Reshaping a minibinder against an aminoacyl-tRNA deacylase

The target is an aminoacyl-tRNA deacylase from Bacillota, or possibly one domain of it: MEFCSNNPLRAIAQLDEKSIGYELIYTPEPILSVKDGVRILAIEAGQTAPTLILNSDSGFYAAIVSGARGKLDFKLLAKLLGCQRVELATKKDVQATIGFTPGQVPLTGHGLPCILDQMLLKYDFVYGGTGQGAVTLKIKPQALYAVNRVIAELHC

The starting design is a 76-residue minibinder: EESEIPRAFLEALKKDKPTLRIHSTADFDVDFSFVPKGDSSADAPYDQFRKLFRQAKDPESRAELIREIARAFAAQ

Modelled complex:
């Protein structure tokens, strides 16, 4: 899987190769949060799919989470992952580990094992990062399994 | 690389700063859309580029056009 932080050519080529329908949405105002996505794209918070980086005693994970989920239950996440402790990675850790800024983490291509929030699956489309805030990726939530190594799911 | 993005389109992007959507379906049917102003003179650069984009016959040509759009947005 190839990643492209400011060159969507690689991400698009991968999606096209896998025959995955998608939309790239270029907006003049960057989308850096769930709130931005709701306002700028006129979508439900639940359709936003921020990717949160988790720091644990077993390493880093990418959690693709519905914007409607609310606060993460880190004790539940630790149990899910079979580790003792999970917390949100710091901005410094995210930048050092995968080279992205929180709020801009791409839906795919970060190279981390993924946890997928099942709340996203009720929507026809979800909206997430591409590595830069001016460009949003819209795809069917089921496609996230095809472009990521999903190792666990957050249940409703 | 056979296509070059029209200068009029790039100038329109810089001037208008529009929301653009580039989408592809599972059948590799790719389209480009924007919110039209309803003025044919103001919309012409976008319509011209959309026509060029739809005429690109292969994924590599389309990906190059998409990359050029991404560069134009990054330069803003």
């Amino acid at each position: 899987m190839e990643f492209c932080s400011n060159n969507p050519l690689r991400a698009i080529a991968q999606l096209d190769e896998k025959s995955i329908g998608y939309e790239l949405i270029y907006t003049p105002e960057p989308i850096l949060s769930v709130k931005d996505g709701v306002r700028i794209l006129a979508i439900e918070a639940g359709q936003t799919a921020p990717t949160l980086i988790l720091n644990s005693d077993s390493g880093f994970y990418a959690a693709i989470v519905s914007g409607a989920r609310g606060k993460l239950d880190f004790k539940l996440l630790a149990k899910l992952l079979g580790c003792q402790r999970v917390e949100l990675a710091t901005k410094k850790d995210v930048q050092a580990t995968i080279g992205f800024t929180p709020g801009q983490v791409p839906l795919t291509g970060h190279g981390l094992p993924c946890i997928l929030d099942q709340m996203l699956l009720k929507y026809d489309f979800v909206y997430g990062g591409t590595g830069q805030g001016a460009v949003t990726l819209k795809i069917k939530p089921q496609a996230l399994y095809a472009v990521n190594r999903v190792i666990a799911e957050l249940h409703c | 690389e056979e296509s070059e993005i029209p200068r009029a389109f790039l100038e329109a992007l810089k001037k208008d700063k529009p929301t653009l959507r580039i989408h592809s379906t599972a059948d590799f049917d790719v389209d480009f859309s924007f919110v039209p102003k309803g003025d044919s003179s103001a919309d012409a650069p976008y319509d011209q580029f959309r026509k060029l984009f739809r005429q690109a016959k292969d994924p590599e040509s389309r990906a190059e056009l998409i990359r050029e759009i991404a560069r134009a947005f990054a330069a803003q």

The site centres on a target strand running from Tyr22 to Tyr26, beside a helix that carries Leu9 and Asp16. The binder lays its first strand alongside, with its Leu20, Ile22 and Ser24 making backbone hydrogen bonds to target Tyr26, Leu24 and Tyr22, respectively. Binder Arg21 forms a salt bridge with target Glu23, while the binder's third helix rests against target Leu9, Leu24, Tyr26 and Thr27.

Every structure and binding outcome here is a computer prediction, not a measurement. Each round starts from the best design so far and is compared with it.

Round 1 tries S24L on the binder's first strand, and predicted binding stays about the same. Leucine makes the same backbone hydrogen bond to target Tyr22 as serine and also lies against that residue. The larger side chain finds no new partner, and the change is dropped.

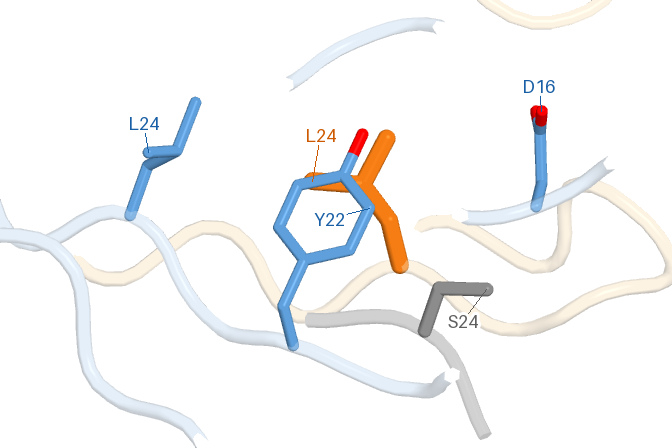
S24L, with the old side chain in gray, the new one in orange, and target Asp16, Tyr22 and Leu24 in blue. Throughout, dashed lines are the polar contacts of just the one model drawn; some don't hold up in repeat predictions, and the text doesn't count them.

Round 2 puts A63P in the third helix, with no appreciable effect on predicted binding. Proline touches target Leu9 as alanine does, and binder Lys17 picks up a contact with target Pro28. Proline often disrupts helices but seems tolerated here. Alanine stays.

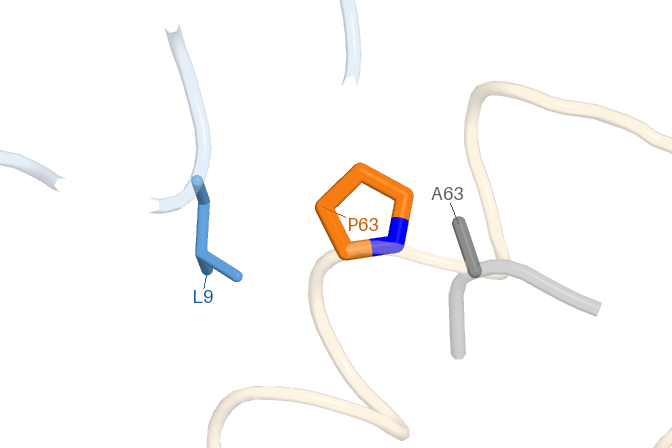
A63P beside target Leu9.

Round 3 combines I22E, S24A and R67K, and is predicted to impair binding. The binder can no longer be placed reliably on the target, and the set is dropped. One suspect is the glutamate, which brings a charge to where binder Ile22 lies against the ring of target Tyr26, but its effect cannot be separated from the other two.

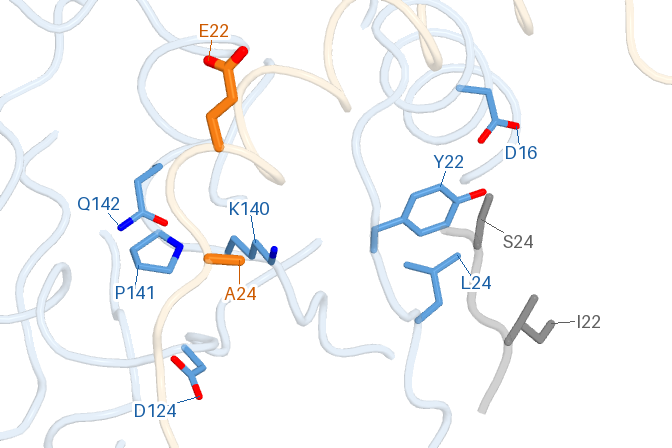
S24A and I22E overlaid on the earlier pose, with target residues including Asp16, Tyr22 and Leu24.

In round 4, Q55A leaves predicted binding essentially unchanged. Neither side chain at this position in the second helix keeps in contact with the target. Binder Lys17 again meets target Pro28 without evident benefit, and the change is not kept.

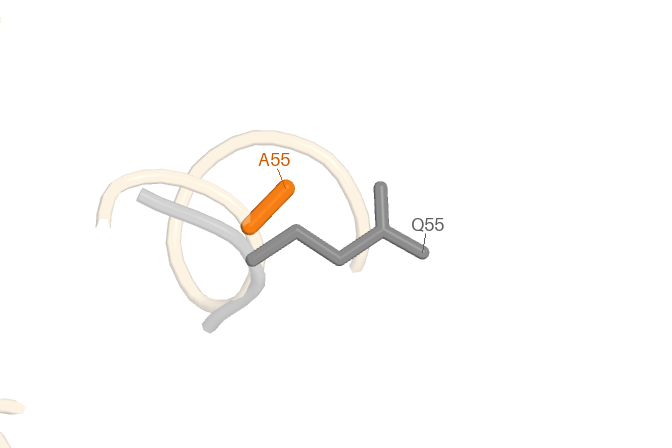
Q55A, with the old binder overlaid on the new pose and no target residue close enough to show.

Round 5, L20E, is predicted to impair binding. Binder Leu20 pairs its backbone with target Tyr26, whereas the variant has no dependable bound arrangement. Glutamate has the same backbone atoms to offer, so the likely trouble is a charged side chain poorly suited to this partly nonpolar patch. Leucine stays.

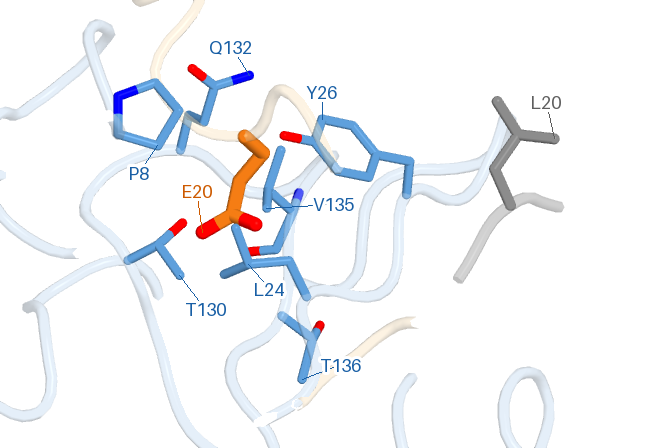
L20E overlaid on the earlier pose, with target residues including Pro8, Leu24, Tyr26 and Val135.

Round 6 makes I22L, and predicted binding holds level. Leucine preserves the backbone bond to target Leu24 and the packing against target Tyr26, suggesting that either hydrophobic shape fits. Elsewhere the binder gains contacts with target Tyr22 and Glu17 and loses one with Leu9. The starting design remains the best so far.

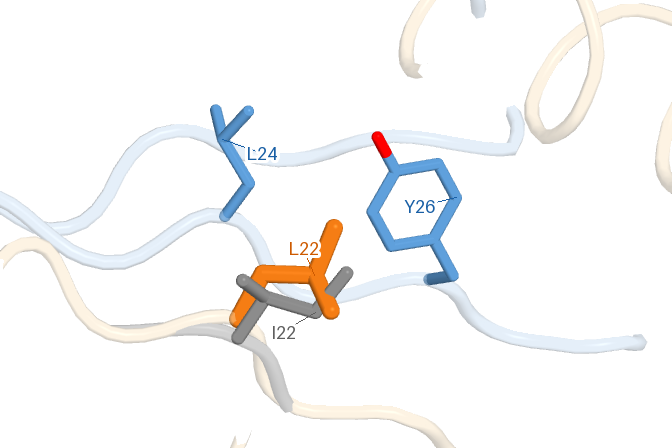
I22L with target Leu24 and Tyr26.

Round 7 tries A26F in the loop after the first strand, making little difference to predicted binding. Alanine grazes target Ser19 and Gly21, but the much larger phenylalanine finds no lasting contact, and binder Phe28 loses touch with target Asp16. The change is set aside.

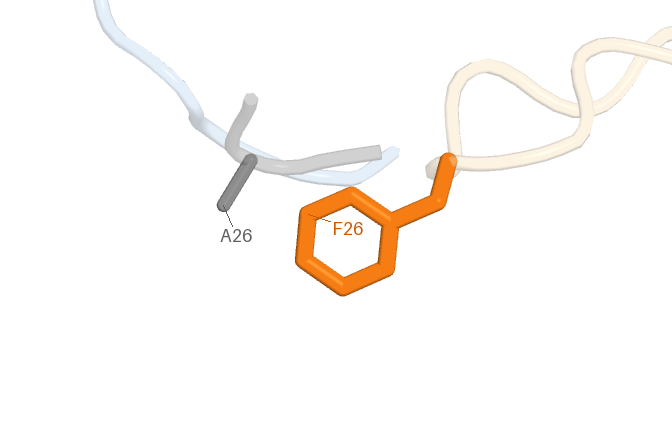
A26F, with the old binder overlaid on the new pose and no target residue in range.

With T25E in round 8, predicted binding is again about the same. The threonine, at the end of the first strand, only brushes target Gly21, and glutamate has no regular partner. Binder Ser24 gains a hydrogen bond to the backbone of target Tyr22, while binder Phe28 leaves target Asp16. Threonine stays.

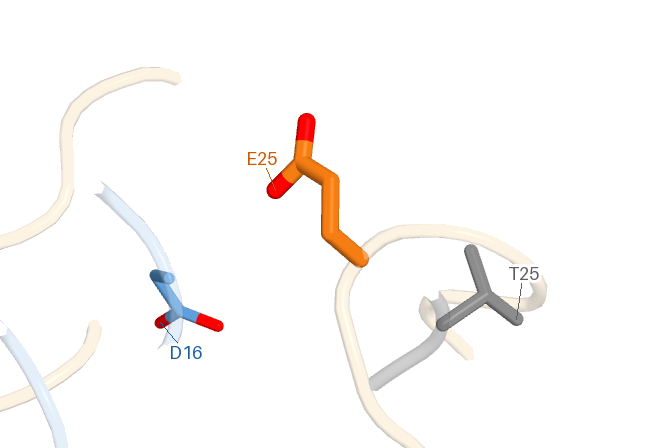
T25E near target Asp16, with the old binder overlaid on the new pose.

Round 9, P18A, is predicted to improve binding. In the loop before the first strand, both proline and alanine only skim target Tyr26 and Pro28, and binder His23 loses its contact with target Glu23. The contacts do not explain the gain, although removing proline's rigid ring might let the neighbouring strand settle more easily. P18A is carried forward.

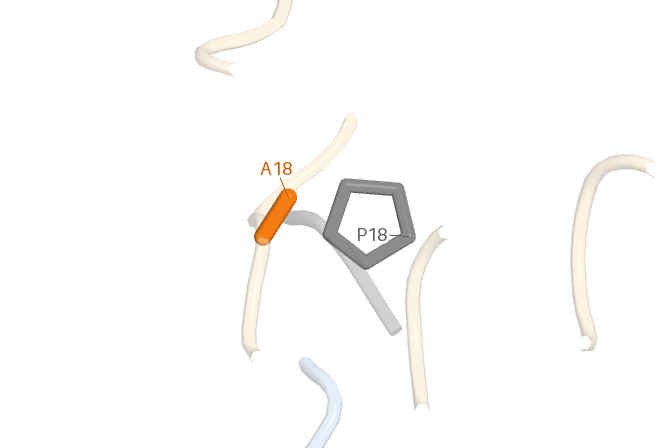
P18A, with no target residue close enough to show.

Round 10 makes A63R, which is predicted to improve binding. In the best design so far, this alanine in the third helix hardly reaches target Asp16. Arginine spans the gap, forming a salt bridge with Asp16 and a hydrogen bond to target Tyr22, and binder Phe73 also gains contact with target Gln132. Length and a positive, hydrogen-bonding tip plausibly supply what proline could not at this position. A63R joins P18A.

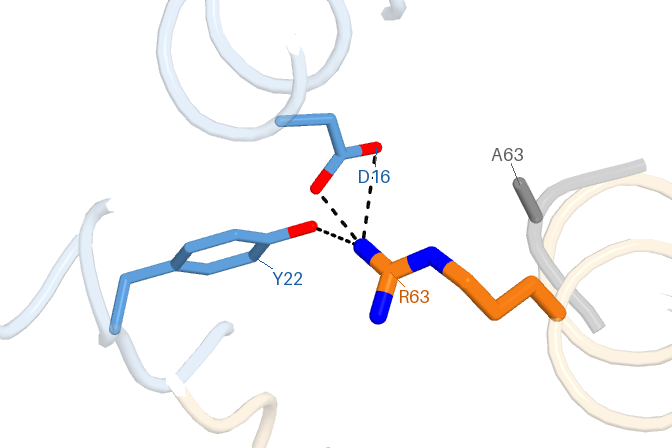
A63R with target Asp16 and Tyr22.

Round 11 tries S24K, and predicted binding scarcely moves. Lysine keeps serine's contacts and adds a salt bridge to target Asp16 and a hydrogen bond to target Tyr22. However, binder Arg63 loses its own bridge to Asp16, and binder Phe73 leaves target Gln132 and Ala134. The new bridge appears simply to replace the old one, and serine stays.

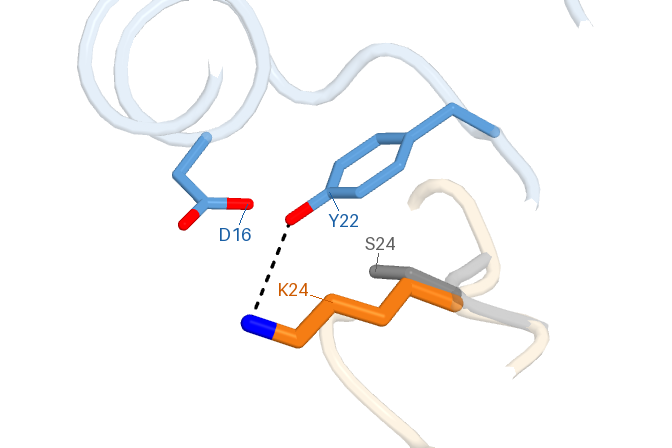
S24K with target Asp16 and Tyr22.

Round 12 brings together I22R, F28Y and F73M, and is predicted to impair binding severely. No trustworthy bound structure emerges. Beforehand, binder Ile22 and Phe73 both press against target Tyr26, and binder Phe28 touches target Asp16. Both variants with a charge at binder position 22 have now fared badly while leucine is tolerated, which suggests a need for a nonpolar side chain, though neither charge is tested alone. All three changes are dropped.

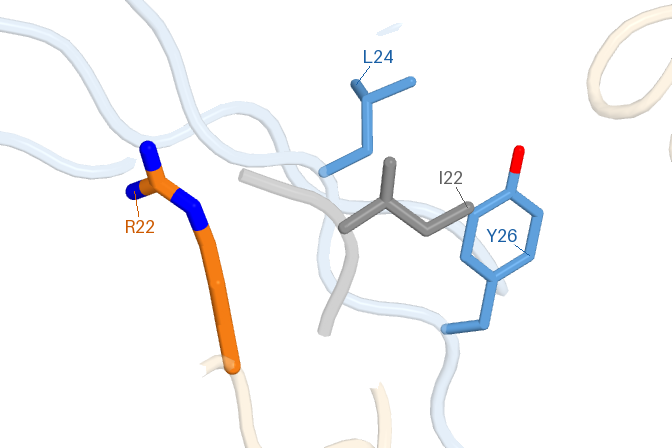
I22R overlaid on the earlier pose, with target Leu24 and Tyr26.

In round 13, A18R, R21A and A26V together are predicted to impair binding greatly. The binder's loop positions 18 and 26 stay at the fringe of the interface. The clearest loss is at binder Arg21, whose salt bridge to target Glu23 and packing against Glu23 and Ile25 give way to alanine's faint contacts. That is a plausible cause, even with the arginine sitting near the like charge of target Lys138, but the loop changes may contribute. None is kept.

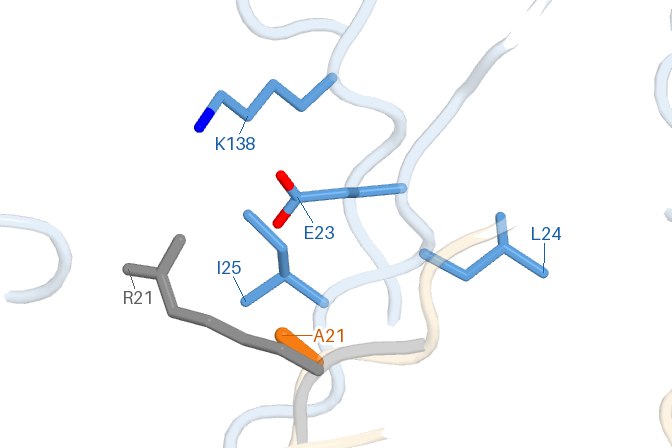
R21A with target Glu23, Leu24, Ile25 and Lys138.

Round 14 combines L20M, A26V and R67S, and is predicted to impair binding sharply. Methionine retains leucine's contacts with target Tyr26, valine loses the loop's light touch on the target, and serine meets target Leu9 where arginine grazed Asp16. Among other shifts in both directions, binder Phe28 leaves target Asp16, and binder Phe73 leaves target Gln132 and Val135. Nothing here clearly explains so large a drop. A26V is shared with the previous round but is not tested alone, and the set is discarded.

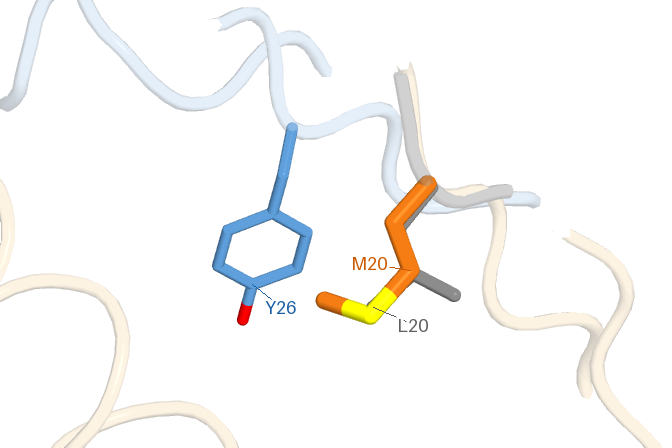
L20M beside target Tyr26.

Round 15 makes P59R, R62Y and A70S along the third helix, and is predicted to improve binding. Binder positions 59 and 62 previously had no lasting target contact. Now Arg59 forms a salt bridge with target Asp16, and Tyr62 hydrogen-bonds to target Tyr22. Unlike in round 11, binder Arg63 keeps its bridge too.

Further along, binder Ala70 only brushed target Leu9 and Tyr26. Serine, still small but carrying a hydroxyl, sits against target Pro8, hydrogen-bonds to Tyr26 and makes a backbone hydrogen bond with Gln132. Elsewhere, packing grows around target Leu9 and Thr27, while binder Phe28 and Phe73 give up some contacts. All three new residues find partners, so the credit belongs to the set, which is carried forward.

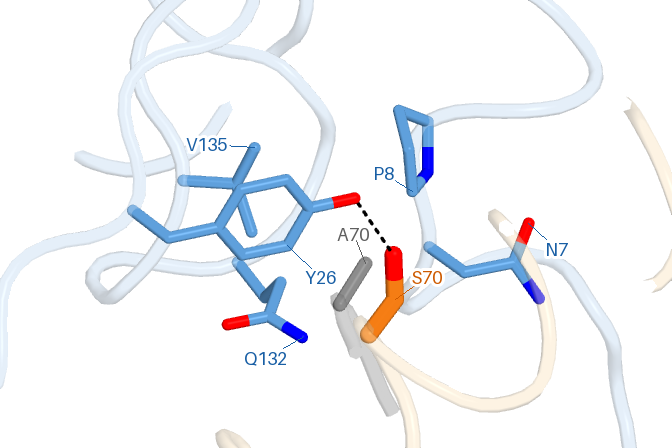
A70S with target Asn7, Pro8, Tyr26, Gln132 and Val135, the old binder overlaid on the new pose.

Round 16, P6I, has no clear effect on predicted binding. Neither residue engages the target from this loop near the binder's N-terminus. Binder Arg63 gains a contact with target Ala13, and binder Gln76 a hydrogen bond to the backbone of target Pro28, without apparent benefit. Proline stays.

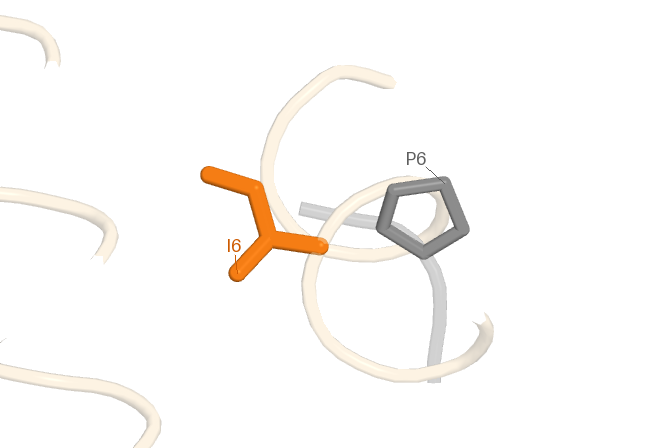
P6I, with no target residue near enough to draw.

Round 17 groups A26P, D29E and F73Y, and is predicted to impair binding. Proline adds target Gly21 to the loop's contact with Ser19, and binder position 29 remains off the interface. At binder position 73, tyrosine keeps target Tyr26 and Ala134 but loses Thr27. Its extra hydroxyl may fit poorly there, though this round cannot assign the blame. The set is dropped.

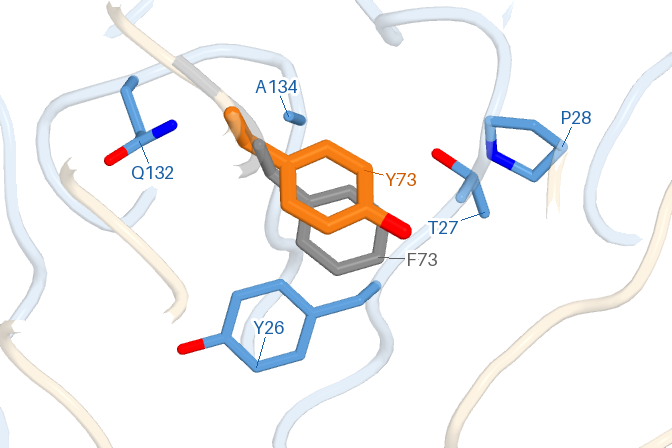
F73Y with target Tyr26, Thr27, Pro28, Gln132 and Ala134.

In round 18, K17R leaves predicted binding where it was. One positive side chain replaces another in a binder loop, and neither holds a contact with the target. Lysine stays.

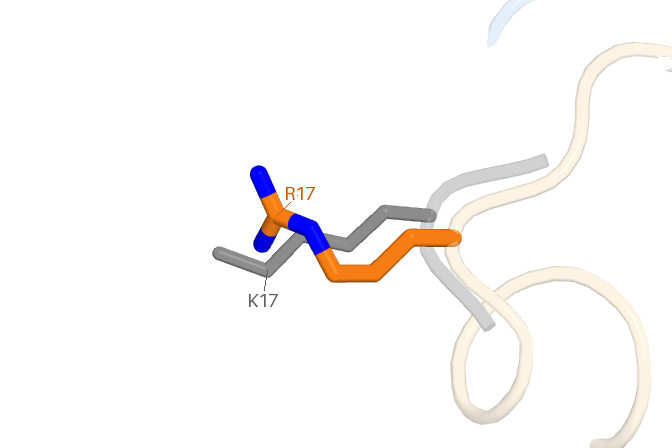
K17R, with no target residue in range.

Round 19 tries A26P alone, and predicted binding is about the same. The loop trades a contact with target Ser19 for one with Gly21, and binder Arg63 shifts its packing from target Leu9 to Ala13. The change is not kept, but it suggests that the loss in round 17 comes from D29E, F73Y or the combination.

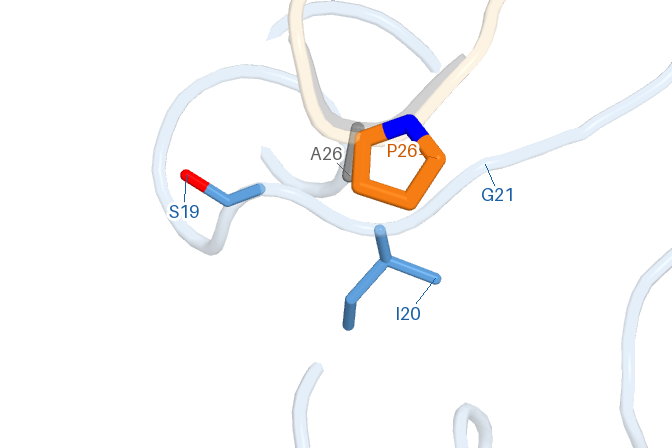
A26P with target Ser19, Ile20 and Gly21.

The best design overall is the one from round 15, carrying P18A, P59R, R62Y, A63R and A70S. It is predicted to bind far better than the start, and its interface is modelled with confidence.

Its sequence is: EESEIPRAFLEALKKDKATLRIHSTADFDVDFSFVPKGDSSADAPYDQFRKLFRQAKDRESYRELIREISRAFAAQ

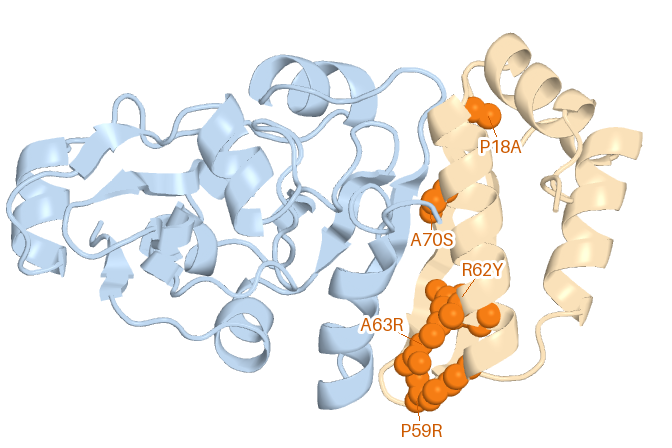
The final complex, with the target in pale blue, the binder in pale orange and the side chains that differ from the start as orange spheres.

Against this target, the predictions favor a binder strand that pairs through positions 20, 22 and 24 with the backbone of target Tyr26, Leu24 and Tyr22. Nonpolar side chains suit the first two, with leucine at 20 and isoleucine or leucine at 22, whereas 24 accepts serine, leucine or lysine. Binder Arg21 looks worth keeping for its reach to target Glu23 and Ile25.

On the binder's third helix, the predictions favor hydrophobic packing supported by well-placed polar groups. Ile66 covers target Pro8, Leu9, Ile12 and Leu24, while binder Ile69 and Phe73 lie against target Tyr26. Arginine at binder position 63, facing target Asp16, helps on its own. Another arginine at 59, a hydrogen-bonding tyrosine at 62 and a small, polar serine at 70 help as a group. In the loop before the first strand, alanine is preferred to proline at 18, for reasons the contacts leave open.

The predictions argue against glutamate at binder position 20 and, less certainly because those changes come in groups, against a charge at 22, shortening Arg21 or replacing Phe73. They show little reward for most changes away from the interface, or for a new salt bridge that merely displaces an existing one.